Engineer: A helix-borne phenylalanine marks the site this nanobody covers on UPF0398 protein Lm4b_01906, from Listeria monocytogenes serotype 4b.

The target sequence is MKSIAVTGYKNFELGIFKKDADEAVYIKETIKRHLLPLVEDGLEWVIISGQLGIELWAGDVVAELKADYPIKLAILEPFEKQSANWNEANQLWASEVLEKADYHAFITKRPYESPAQFAARDGFIIDNTDGALLVYDLEKEGSPKFFYDRAIQAKEQSNYYIDCIDFYALQEVVEDMNQTF

The starting nanobody is EVQLVESGGGLVQPGGSLRLSCAASGFTFKFTAMYWVRQAPGKGLEWVATITELFDNTYYVDSVKGRFTISRDNAKKSLYLQMNSLRAEDTAVYYCARPRPVDSGSDRVFSEFLYRGQGTLVTVSS

Computed backbone of the complex, before any changes:
């Protein structure tokens, strides 16, 4: 595969308010472990929409991977000024990730007007990627459900790849990283 | 349906202690970050404490650090707030809360992202 979308929970859905919280290390490592086999098998592009939480952490992971791999980051925002009402620390985080992007565009070239812009973003991203990596657990209700439901329909109709990182998968990485040699 | 029922509030003197409880149902409690928030008379909703879903890490607003302890019992689907060294400024309605799903990209106001119960009144007065 050549391109993958990455999405998941917003940071507040996980109870995390700082990008460098203790949990972020394990979240980023888990994302990295799921991307690495794909990168080694020819993955060229990671696509995010620039949402707070999992997506911005994924942007940080891709930036790290660029040191050793020819991987690129695309940021496809649903609308202009997505971060305008976020607090200062989150706006800074978003801008830092944006500086690392190889491509940046807006799916709708206007500010927020309606939820239809998120649906347009999700449809465009699914139509223009080979698969998706989601940090999403089916037993935990959360905002990734909207993207997941569309991605599952695409998988049923084509060869669209889906990898879901659930809390069991996250816990395994925690346990592995906390083992001493 | 998500249900959150707070209890344990009451009248207490400054320096006293209370333990708040929250009974949760209608969702997978052990996979959900949980919050205590409060609303003082005539004021907006204020975040008090968080317990994270991944590692049960705990975070507190500065004004309660060292005095309040959030904890939970996943088997009982119960959230707790132990409040020690209570002060008059801790007087508020206390709510147990969890994040609610929202359409992607929306993160406007903290209170819009919470399911919460009816609350329990804590009054700290001589």
């Amino acid at each position: 595969m050549k391109s993958i979308a990455v999405t998941g929970y917003k940071n507040f859905e996980l109870g995390i308010f700082k990008k460098d919280a203790d949990e972020a290390v394990y979240i980023k490592e888990t994302i990295k472990r799921h991307l690495l086999p794909l990168v080694e098998d020819g993955l060229e592009w990671v696509i995010i929409s620039g949402q707070l939480g999992i997506e911005l952490w994924a942007g940080d992971v891709v930036a790290e991977l660029k040191a050793d791999y020819p991987i690129k980051l695309a940021i496809l925002e649903p609308f202009e000024k997505q971060s305008a009402n976020w607090n200062e620390a989150n706006q800074l985080w978003a801008s830092e990730v944006l500086e690392k992007a190889d491509y940046h565009a807006f799916i709708t070239k206007r500010p927020y007007e309606s939820p239809a812009q998120f649906a347009a973003r999700d449809g465009f991203i699914i139509d223009n990627t080979d698969g998706a990596l989601l940090v999403y657990d089916l037993e935990k209700e959360g905002s990734p459900k909207f993207f997941y439901d569309r991605a599952i329909q695409a998988k049923e109709q084509s060869n669209y790849y889906i990898d879901c990182i659930d809390f069991y998968a996250l816990q395994e990485v925690v346990e592995d990283m906390n083992q001493t040699f | 349906e998500v249900q959150l029922v707070e209890s344990g509030g009451g009248l207490v003197q400054p320096g006293g202690s209370l333990r708040l409880s929250c009974a949760a149902s209608g969702f997978t409690f052990k996979f959900t970050a949980m919050y205590w928030v409060r609303q003082a008379p005539g004021k907006g909703l204020e975040w008090v404490a968080t317990i994270t879903e991944l590692f049960d890490n705990t975070y507190y607003v500065d004004s309660v650090k060292g005095r309040f302890t959030i904890s939970r019992d996943n088997a009982k689907k119960s959230l707790y707030l132990q409040m020690n060294s209570l002060r008059a400024e801790d007087t508020a309605v206390y709510y147990c809360a969890r994040p609610r799903p929202v359409d992607s990209g929306s993160d406007r106001v903290f209170s819009e992202f919470l399911y919460r119960g009816q609350g329990t009144l804590v009054t700290v007065s001589s």

Analyst: That is the target's Phe12. Numbering runs sequentially along each chain, without an antibody scheme. Every structure here is modelled, and every binding effect is computed from those models rather than measured.

Engineer: What do the binder swaps Pro99Leu, Asp103Ile and Phe113Met do in CDR3?

Analyst: Predicted affinity decreases. The original residues rest on target Phe12, Glu13 and Phe118. This candidate has no reliable pose, so its contacts cannot explain the loss.

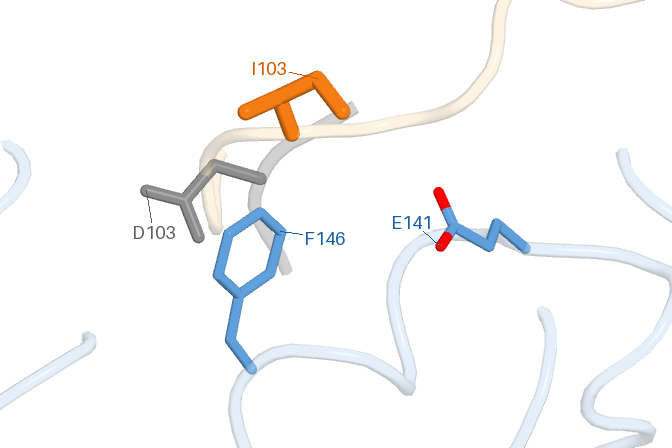
Asp103Ile near target Glu141 and Phe146, with the old binder overlaid on the new pose, the old side chain gray, the new orange and the target blue. Here and below, any dashes link polar atoms that lie close in one sampled model; the text goes by what most predictions agree on, which may be fewer bonds.

Engineer: And Phe31Gly, in CDR1?

Analyst: Predicted affinity probably decreases. Glycine removes a ring that lies against target Glu139, Lys140 and Phe167, but the resulting pose is uncertain.

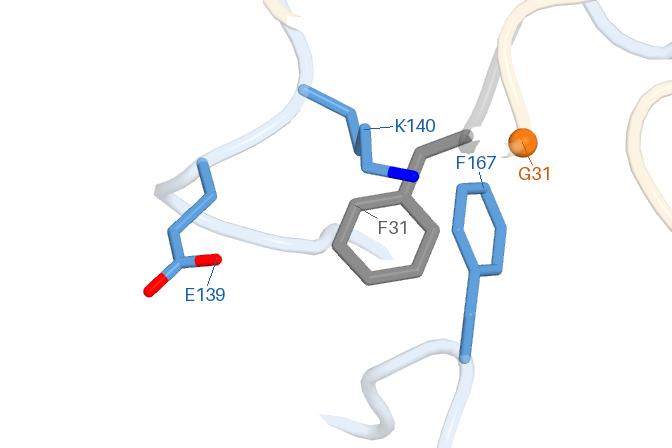
Phe31Gly beside target Glu139, Lys140 and Phe167.

Engineer: What about Leu54His, in CDR2?

Analyst: It is predicted to diminish binding. Leucine meets target Glu23, Phe167 and Leu170. Histidine may be too polar for that largely hydrophobic patch, though it cannot be placed reliably.

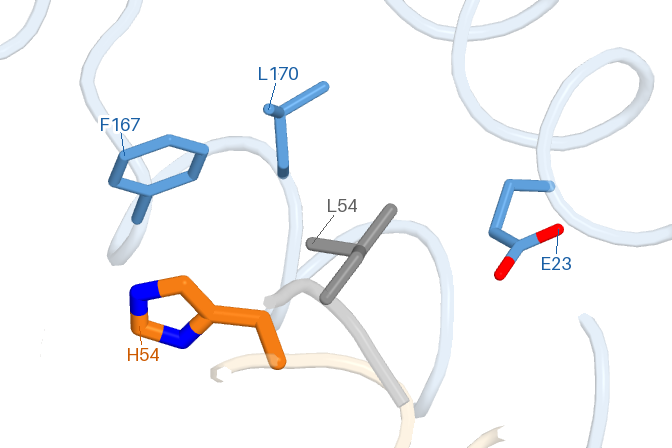
Leu54His beside target Glu23, Phe167 and Leu170.

Engineer: Suppose Phe31Gly comes with Gly105Pro and Phe110Thr in CDR3?

Analyst: Predicted affinity increases greatly, making this the current lead. Where Gly105 only grazes the target, proline nestles against its Phe79, Tyr112 and Phe118, with a backbone hydrogen bond to its Trp86. Binder Gly31 makes little contact, and Thr110 lets go of target Phe17. Proline plausibly fills an aromatic hollow and stiffens the loop, but no candidate isolates it.

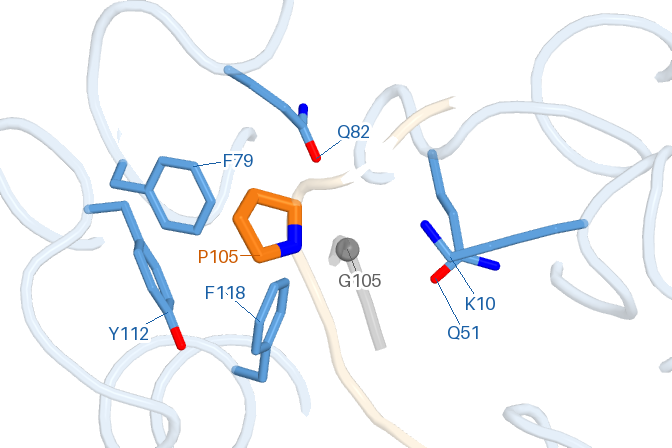
Gly105Pro with target Phe79, Tyr112 and Phe118.

Engineer: How does Asp103Glu fare on that lead?

Analyst: Predicted affinity is about unchanged, so the swap is left out. The longer side chain forms a salt bridge with target Arg121 but remains near the negative Asp122, which may offset it.

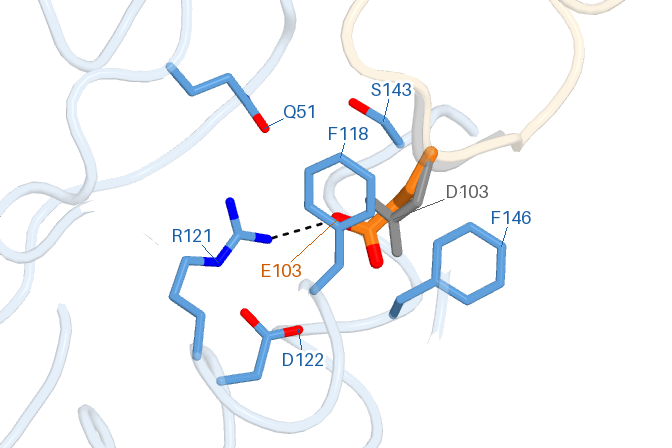
Asp103Glu with target Phe118, Arg121, Asp122 and Phe146.

Engineer: And Thr52Ser, in CDR2?

Analyst: This is predicted to boost binding and joins the current lead. Serine keeps the contact with target Gly15 and hydrogen-bonds to Glu23, a bond threonine makes at the start but lacks in the preceding lead. Shedding a methyl may ease a tight fit. CDR1 also gains hydrogen bonds to target Glu139 and Lys140.

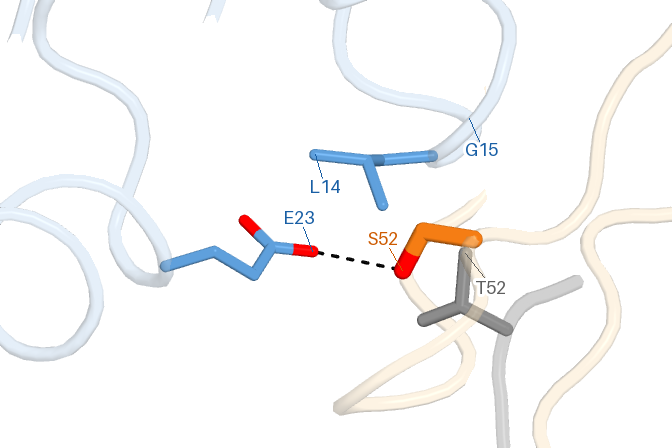
Thr52Ser beside target Leu14, Gly15 and Glu23.

Engineer: What about Tyr59Val, Pro105Leu and Phe113Tyr together?

Analyst: Predicted affinity decreases. Valine still touches target Phe17, and tyrosine adds a hydrogen bond to the Glu13 backbone. However, leucine loses target Phe118, and those CDR1 bonds disappear. Either loss could matter.

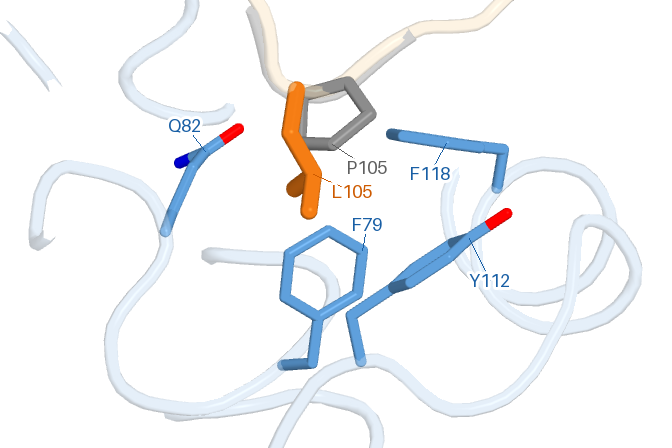
Pro105Leu with target Phe79, Tyr112 and Phe118.

Engineer: And Val102Thr, Asp103Glu and Ser106Thr, all in CDR3?

Analyst: Predicted binding holds level, and the current lead stays. Binder position 102 hardly reaches the target either way. Glutamate again pairs with target Arg121, and Thr106 preserves the backbone hydrogen bond to target Lys10.

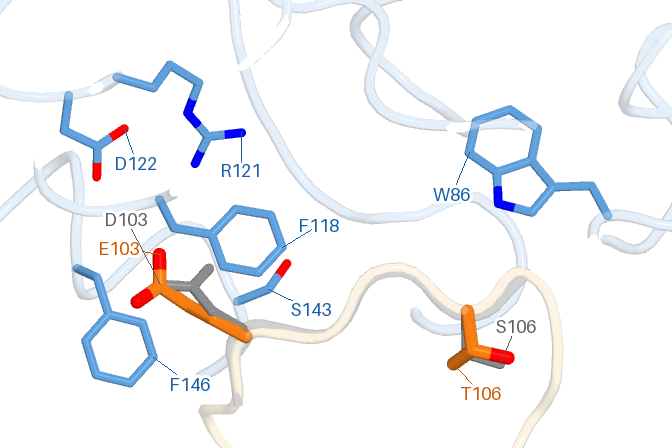
Asp103Glu and Ser106Thr with target Trp86, Phe118, Arg121 and Asp122.

Engineer: What does Ser106Trp do?

Analyst: It is predicted to diminish binding. Tryptophan leans on target Asn85 but gives up the backbone bond to Lys10. Since serine and threonine both keep that bond, bulk may be displacing the loop.

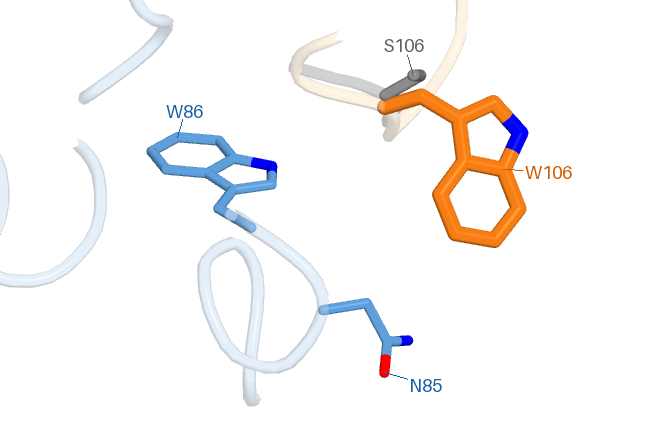
Ser106Trp beside target Asn85 and Trp86.

Engineer: And Phe55Val, in CDR2?

Analyst: Predicted affinity hardly moves, so phenylalanine stays. Valine loses target Val174 but retains Asp22, Glu23 and Tyr26, suggesting that the ring is dispensable.

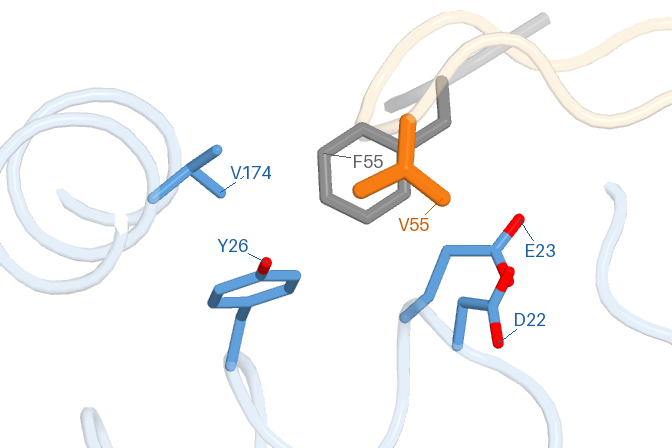
Phe55Val with target Asp22, Glu23, Tyr26 and Val174.

Engineer: What about Asp103Glu alone, now that the binder carries Ser52?

Analyst: Predicted affinity increases slightly, and the current lead takes the swap. Both acids touch target Phe118 and Phe146 near Asp122, and no salt bridge appears this time. The contacts do not explain the small gain.

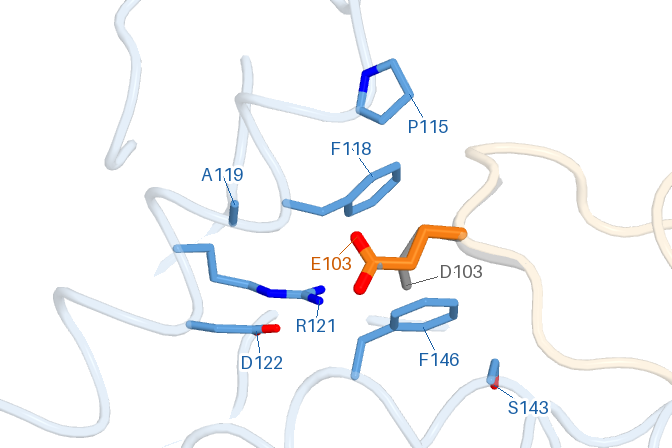
Asp103Glu among target Phe118, Arg121, Asp122 and Phe146.

Engineer: How does Phe113Leu compare?

Analyst: Predicted binding is much the same, and the lead is unchanged. Leucine drops the contact with target Lys10 but still covers Phe12, where an aliphatic side chain seems sufficient.

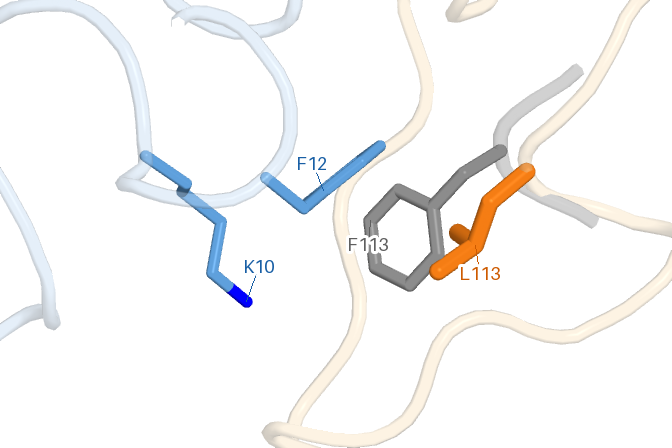
Phe113Leu beside target Lys10 and Phe12.

Engineer: And Ser52His with Ser104Ile and Phe113Tyr?

Analyst: Predicted affinity decreases sharply. Histidine trades target Gly15 and the Glu23 hydrogen bond for Leu14 and Phe167. Isoleucine loses a backbone bond to target Lys10, while tyrosine stays on Phe12. Crowding at either former serine could be responsible.

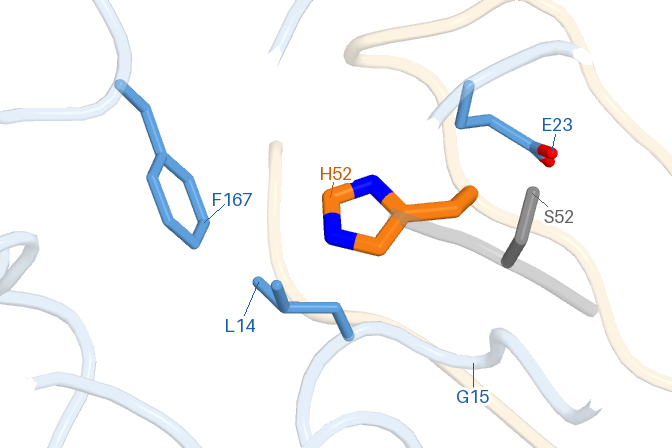
Ser52His with target Leu14, Gly15, Glu23 and Phe167.

Engineer: What of Gly31Gln, Tyr59Gly and Pro105Phe?

Analyst: Together they are predicted to diminish binding greatly. Glutamine adds a hydrogen bond to target Glu139, and phenylalanine keeps proline's partners while adding Gln82. Glycine, though, abandons target Ile16 and Phe17. Lost packing there, or a looser CDR3, may outweigh the additions.

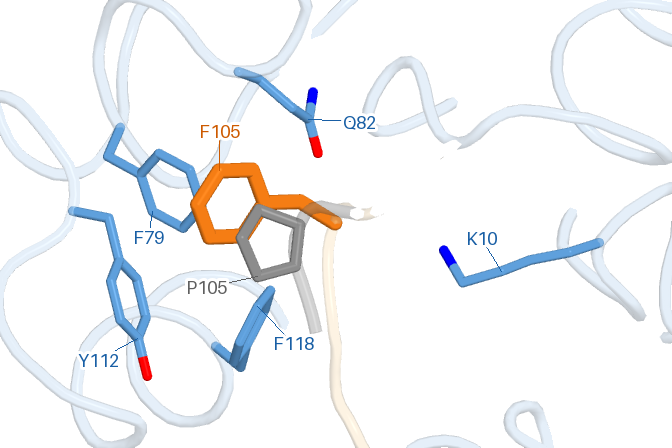
Pro105Phe with target Phe79, Gln82, Tyr112 and Phe118.

Engineer: And Pro101Val, in CDR3?

Analyst: Predicted affinity decreases steeply. Valine keeps target Glu141, Gly142 and Phe146 but loses Lys145. That seems little for so large an effect, so proline's constraint on the loop may be what matters.

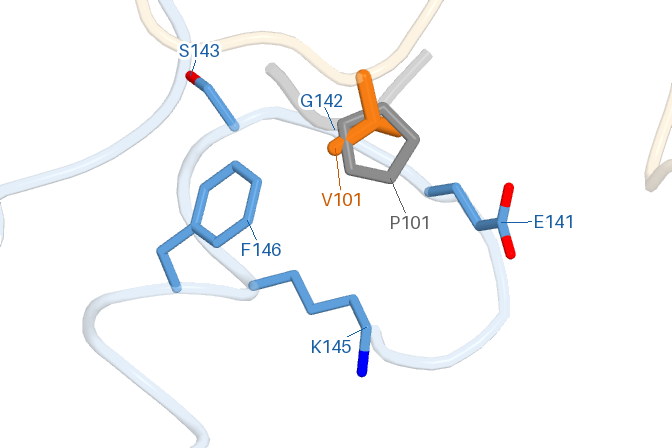
Pro101Val with target Glu141, Gly142, Lys145 and Phe146.

Engineer: How about Glu53Ala, Phe55Leu and Phe113Leu?

Analyst: This candidate is predicted to boost binding and becomes the current lead. In CDR2, alanine gives up target Phe167 and a salt bridge to Lys140, but keeps its packing and backbone bond with Leu14. Leu55 retains the ring's partners, and Leu113 stays on target Phe12. Binder Tyr35 gains packing against target Phe12 and Phe17. Smaller side chains may let the surfaces settle together, though no single swap can take the credit.

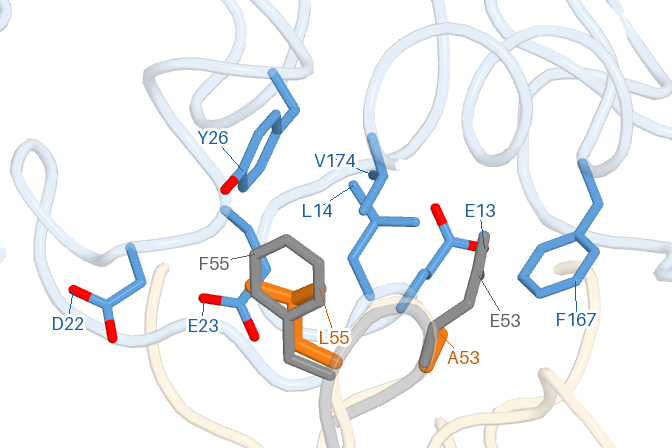
Phe55Leu and Glu53Ala with target Leu14, Glu23, Tyr26, Phe167 and Val174.

Engineer: And Leu55Lys?

Analyst: Predicted affinity is essentially unchanged, so leucine remains. Lysine forms a salt bridge with target Asp22 and loses Val174, apparently an even trade.

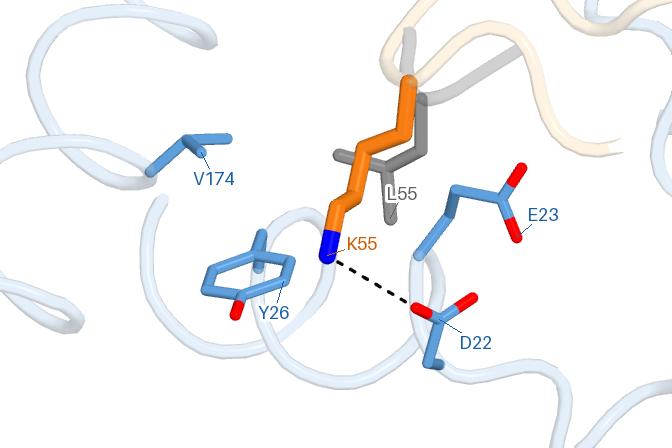
Leu55Lys with target Asp22, Glu23, Tyr26 and Val174.

Engineer: Which candidate ranks highest overall?

Analyst: The one carrying Phe31Gly, Thr52Ser, Glu53Ala, Phe55Leu, Asp103Glu, Gly105Pro, Phe110Thr and Phe113Leu. Its predicted binding is far stronger than the starting nanobody's, and its interface is modelled with confidence.

Its sequence is EVQLVESGGGLVQPGGSLRLSCAASGFTFKGTAMYWVRQAPGKGLEWVATISALLDNTYYVDSVKGRFTISRDNAKKSLYLQMNSLRAEDTAVYYCARPRPVESPSDRVTSELLYRGQGTLVTVSS

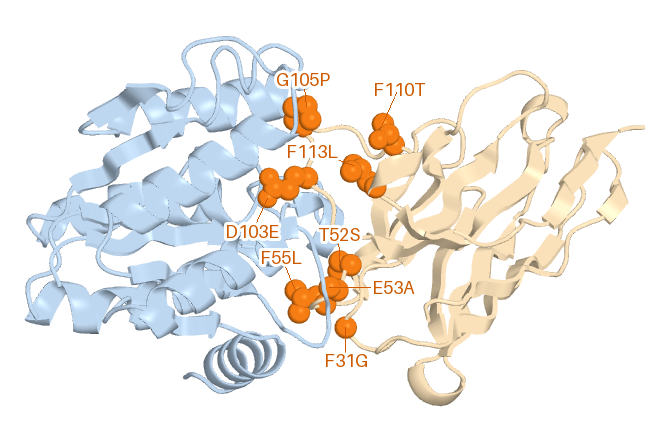
The final complex, with the target pale blue, the binder pale orange and side chains that differ from the start as orange spheres.

Engineer: So what does this target want from a binder?

Analyst: The predictions favor a CDR3 with proline at 101, against target Gly142, and at 105, among target Phe79, Tyr112 and Phe118. Small residues at binder positions 104 and 106 suit the backbone bonds to target Lys10, while glutamate at 103 offers at most a slight edge.

In CDR2, they favor a small hydrogen-bonding serine at 52 facing target Glu23, and a hydrophobic leucine at 54 against target Phe167 and Leu170. Binder Tyr35, Tyr59, Pro99 and Leu113 supply nonpolar cover for the target's Phe12 and Phe17 patch. Binder position 55 tolerates varied side chains, and 53 can do without its charge.

They disfavor histidine at 54, valine at 101 and tryptophan at 106. Bulk at 52 or 104 and the loss of Tyr59 or Pro105 also look costly, though that evidence comes only from combined swaps. Added salt bridges alone bring no clear predicted gain.